Minibinder variants against the FBXO3 ApaG domain

The target is the ApaG domain of human F-box only protein 3.

Target sequence: VATTGDITVSVSTSFLPELSSVHPPHYFFTYRIRIEMSKDALPEKACQLDSRYWRITNAKGDVEEVQGPGVVGEFPIISPGRVYEYTSCTTFSTTSGYMEGYYTFHFLYFKDKIFNVAIPRFHMACPTFRV

Starting binder: GPSSKEADEELRDVIRRFAELVAKGYAEVDAEYKAKKDSGAMTEEDIEAAIEAVHAEGKKIFRPQI

Folding the sequences together gives this model.
């Protein structure tokens, strides 16, 4: 969980064993992200998500960076009391890894004013790797 | 809602496509190793690097989803 100004980002993850494999090694996870603005925020804080940035690190220390428009093909507007959720996925060649990054927003009333909202580092690990 | 269910199905389809691509790529790496191992043209380190390259290539279909 991380809060930037009036926006809080929360993440939950799930391992997908039925779609994962040891040979070849690919371990799939979904992550669900909740983006919410405090109901006490001022109306002029209403904003729109423009882009995402990810830094993705596996257990061997290999780093991948992702930058792209929107999230899941959408550009959500976040306003006081609004909650927006989406689910996406990632994979590692290792049994664990982590992701971190930020979203870039602009204010609806001041479109030239942009700001970044932190995505807290979150870890994913295969719970069945004890064999 | 319906769009949430459709998004979940699309995500699982992308994961399935990744698994198929990686399995095909690994089979090709195994065939190349089998052909080259006796001459020393492909070492265990070479096959490990080729496997990582297959995984990295398959991940390109995920980048829009991440």

Every structure and outcome here comes from computer prediction, and none has been measured in an experiment.

Q: In the starting binder, Y26 on helix 1 rests against target P24 and P25, and Q65 on helix 2 makes a backbone hydrogen bond to target S88. What do Y26→R and Q65→Y do?

A: The predicted effect is neutral, so the starting binder remains the current lead. The variant's placement is too uncertain to read new contacts.

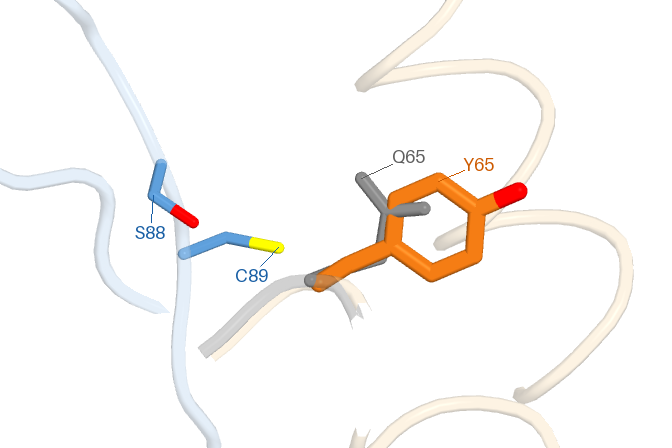
Binder Q65→Y near target S88 and C89, with the old side chain gray, the new one orange and target residues blue. Here and below, any dashes link polar atoms that lie close in one sampled model; the text counts only contacts that most of the models share.

Q: Binder I15 touches target L19, F28 and C89, binder F18 touches target H26, F28 and T91, and binder H55 meets target S93. How do I15→Y, F18→A and H55→I fare?

A: The variant comes out behind in the prediction, with no dependable pose. Removing the ring at position 18 may cost nonpolar packing, but any of the three mutations could contribute.

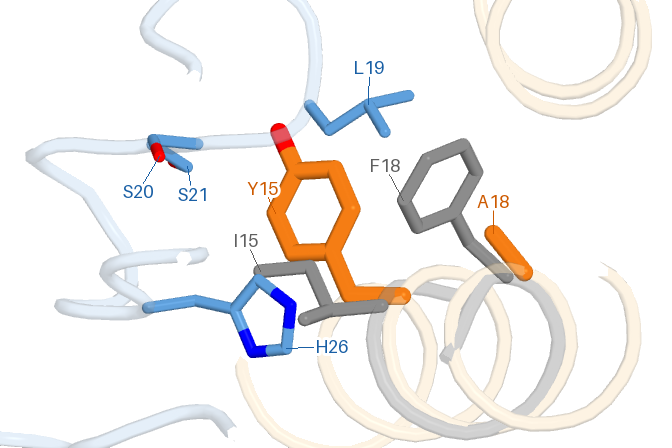
Binder I15→Y and F18→A near target L19, S20, S21 and H26, with the old binder overlaid on the new pose.

Q: Binder L11 lies on target S88 and C89, while binder E52 pairs with target K60 near the like-charged D62. What happens with L11→V and E52→S, plus F18→Y beside target F28?

A: The predicted effect is slightly negative. The model cannot place this binder reliably, leaving the cause open.

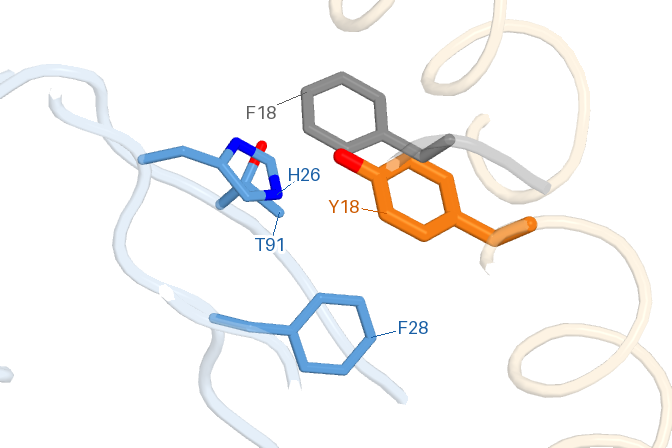
Binder F18→Y with target H26, F28 and T91.

Q: On helix 2, binder E44 has no stable contact, while R63 forms a salt bridge with target E64 and leans on target V66. What about E44→Y with R63→K?

A: This pair falls behind in the prediction, and its pose is unresolved. Lysine keeps the charge but is shorter than arginine, which might matter here, though the tyrosine could also be responsible.

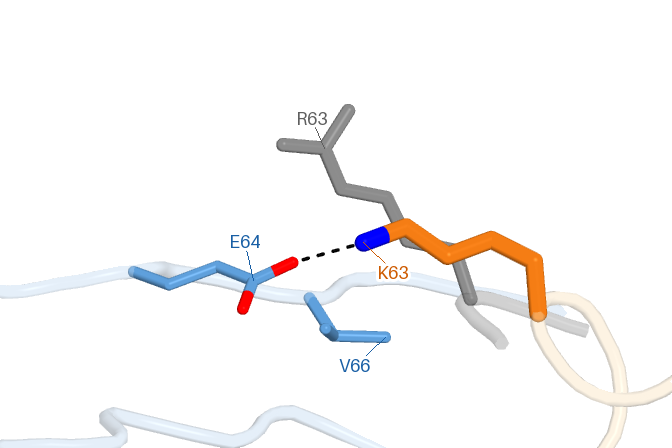
Binder R63→K with target E64 and V66.

Q: Binder I15 and F62 reach target F28 and C89 from different helices, and F62 also touches target T91. What follows from I15→L and F62→Q?

A: The effect is negative in the prediction. No trustworthy pose emerges, but a polar amide is plausibly a poor substitute for a ring on this largely nonpolar patch.

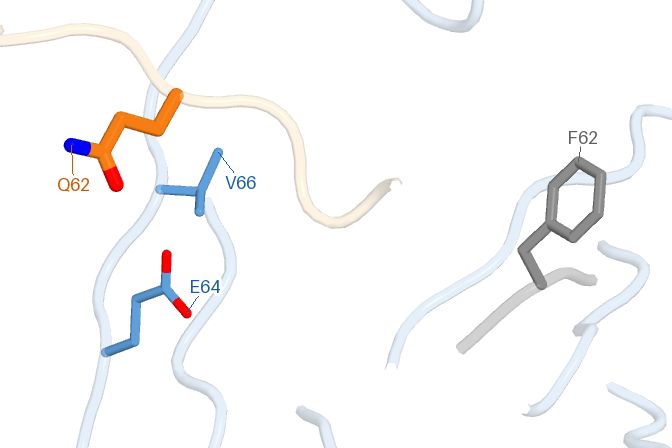
Binder F62→Q near target E64 and V66, with the old binder overlaid on the new pose.

Q: Binder Y26 covers target P24 and P25, and binder P64 only grazes target R52. Where do Y26→I and P64→E leave the design?

A: It lands behind the current lead in the prediction. With the pose uncertain, contacts cannot explain why.

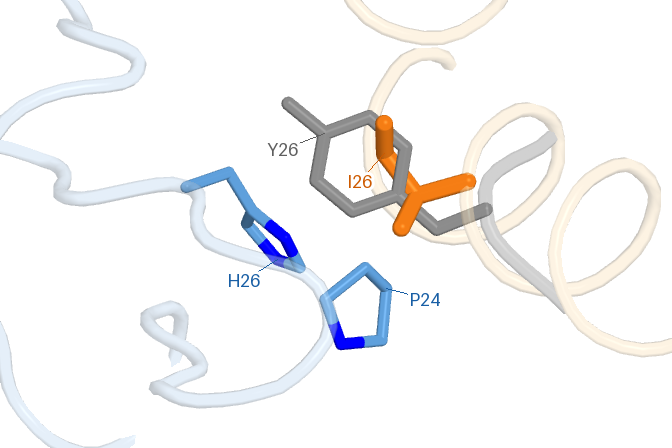
Binder Y26→I near target P24 and H26, with the old binder overlaid on the new pose.

Q: The binder's terminal I66 nestles against target W54 and I56 and makes a backbone hydrogen bond to target R52. What if I66→Q accompanies Y26→R, beside the target prolines?

A: The predicted effect is negative, and the geometry is unclear. Since Y26→R was part of a neutral pair earlier, suspicion falls on losing the hydrophobic side chain at position 66.

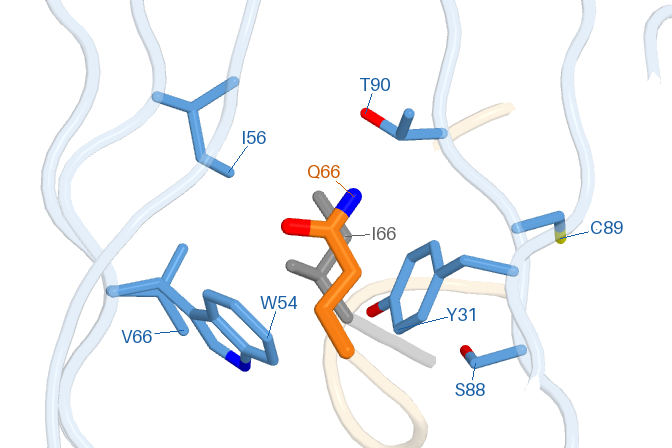
Binder I66→Q with target residues including W54, I56 and V66.

Q: What do R63→L and I66→M do to a binder that uses those positions to pair with target E64 and touch target W54 and I56?

A: The prediction is about level, and the current lead stays. Binder L63 touches target C89, while M66 meets target C89 and T90 and makes backbone hydrogen bonds to target R52 and W54. Binder F62 loses target F28 and C89, so gains and losses may cancel.

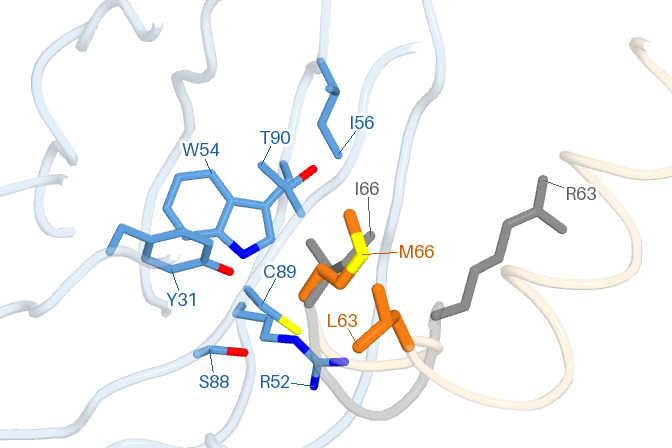
Binder I66→M and R63→L with target residues including R52, W54, C89 and T90.

Q: Binder L11 touches target S88 and C89, I47 has no stable contact, and Q65 bonds through the backbone to target S88. How do L11→M, I47→R and Q65→Y compare?

A: They come out slightly ahead in the prediction, and all three enter the current lead. Binder M11 and Y65 keep the earlier contacts, R47 finds no steady partner, and H55 gains packing against target T91. These small differences single out no mutation as the cause.

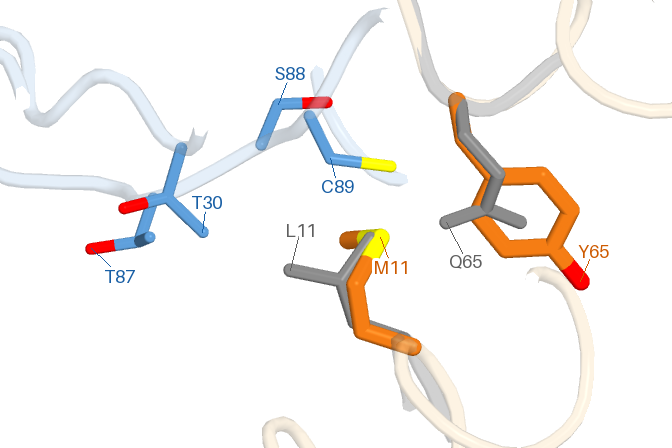
Binder L11→M and Q65→Y with target T30, T87, S88 and C89.

Q: Binder F18 sits against target H26, F28 and T91. Binder H55 now lies along target T91, F92 and S93, hydrogen bonding to the S93 backbone. What comes of F18→Y and H55→Y?

A: The predicted effect is strongly positive, and both tyrosines join the current lead. Binder Y18 keeps the same neighbors, while Y55 touches target P25 and S93 and hydrogen bonds to the P25 backbone. Tyrosine's longer reach toward this target loop may explain the gain, although the round does not separate the two mutations.

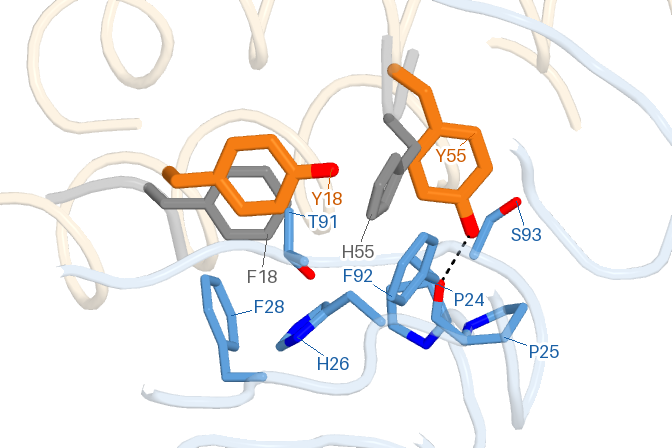
Binder H55→Y and F18→Y with target residues including P25, H26, F28, T91 and S93.

Q: Binder M11 meets target S88 and C89, Y18 meets target H26, F28 and T91, and I66 meets target W54, I56 and V66. What is the effect of M11→Y, Y18→Q and I66→F?

A: The variant comes out far behind in the prediction and cannot be placed with confidence. Losing the ring at position 18 may hurt, as may the bulkier side chains at 11 and 66.

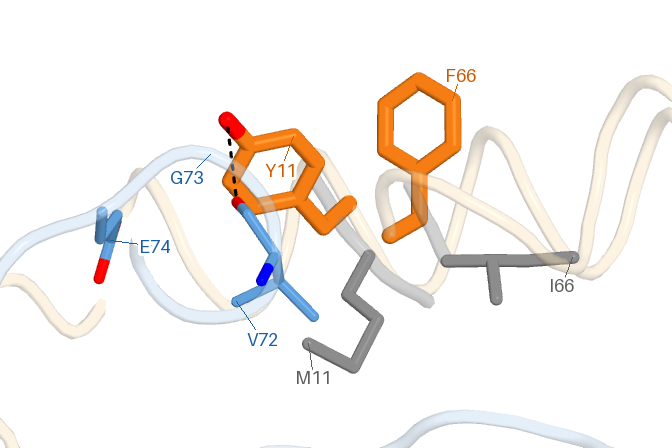
Binder I66→F and M11→Y near target V72, G73 and E74, with the old binder overlaid on the new pose.

Q: Binder A19 brushes target H26, E52 sits near the like-charged target D62, and F62 covers target F28, C89, T90 and T91. How does a round of A19→S, E52→H and F62→H turn out?

A: Its predicted effect is negative. The pose shifts, with binder S19 against target L19 and F28 and binder H52 lacking a stable partner. Binder H62 hydrogen bonds to the target C89 backbone but loses target F28 and T91, suggesting that a smaller, polar ring suits this patch less well.

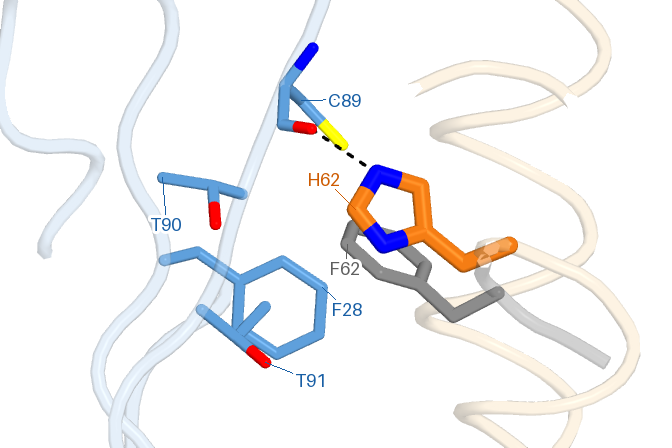
Binder F62→H with target F28, C89, T90 and T91.

Q: Neither E48 nor I51 on the binder's second helix has a stable target contact. What do E48→L and I51→L bring?

A: The pair comes out far ahead in the prediction, and this variant becomes the current lead. Both leucines touch target P24, and L48 also touches target H23. The binder repositions, bringing its A7 to target V72 and E74 while its R12 loses a salt bridge to target E18. The leucines probably give the proline-rich loop a nonpolar surface to rest on, though their separate shares are unknown.

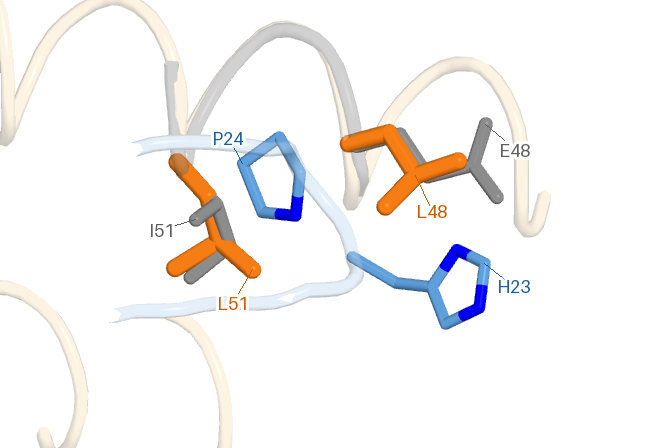
Binder E48→L and I51→L near target H23 and P24, with the old binder overlaid on the new pose.

Q: Binder M11 now touches target V72, T87 and S88. Binder K59 and R63 both form salt bridges with target E64, and R63 also bonds to the target E65 backbone. What happens with M11→Q, K59→N and R63→D?

A: The prediction is essentially unchanged, so the current lead is kept. Binder Q11 retains target V72, N59 hydrogen bonds to target T91, and D63 has no steady partner. The salt bridges appear dispensable here, unless new contacts compensate.

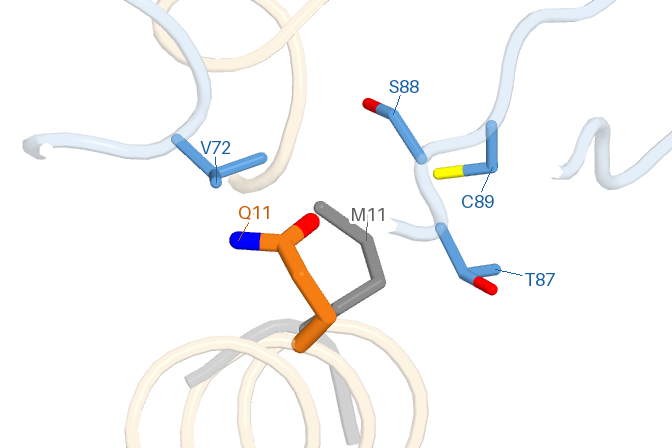
Binder M11→Q with target V72, T87, S88 and C89.

Q: Binder E44 still lacks a stable contact, and R63 engages target E64 and E65. How do E44→Y and R63→K fare on this background?

A: They come out level in the prediction and are not carried forward. Binder Y44 only skims target H23, and K63 hardly reaches target E64. The same pair was negative earlier, so the remodelled interface may depend less on these positions.

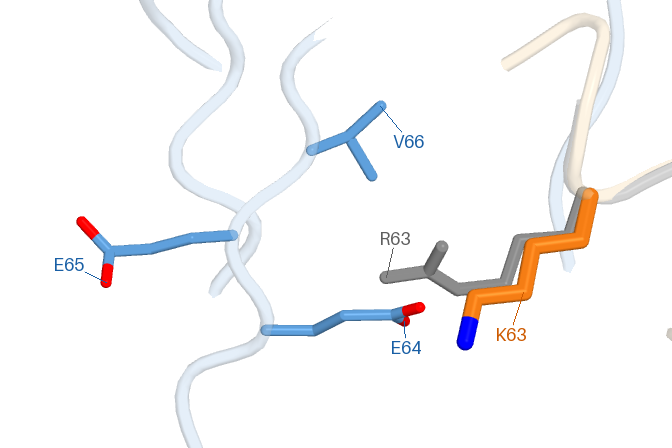
Binder R63→K with target E64, E65 and V66.

The best design overall carries L11→M, F18→Y, I47→R, E48→L, I51→L, H55→Y and Q65→Y. It comes out far ahead of the start in the prediction, with a confidently modelled interface.

Final binder: GPSSKEADEEMRDVIRRYAELVAKGYAEVDAEYKAKKDSGAMTEEDRLAALEAVYAEGKKIFRPYI

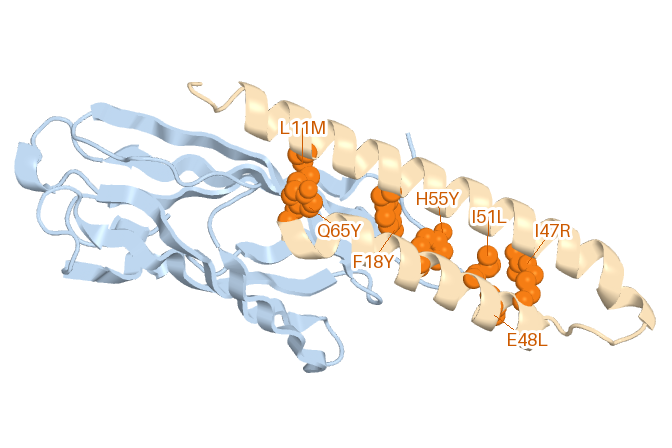
The final complex, with the target pale blue, the binder pale orange and side chains that differ from the start as orange spheres.

The predictions favor a binder that covers the target loop around H23, P24 and H26 with nonpolar and aromatic side chains: leucines at binder 48 and 51 and tyrosine at 55. They also favor aromatic rings at binder 18 and 62 against target F28, with F62 extending over target C89, T90 and T91. At the binder's tail, positions 64 to 66 make backbone hydrogen bonds to target R52 and S88, and position 66 appears to suit isoleucine or methionine. The charges at binder 59 and 63 seem more negotiable once the loop is covered.

The changes to avoid, according to the predictions, are removing the ring at binder 18 and putting polar side chains at 62 or 66. Each of these preferences is inferred from mutations made in combination.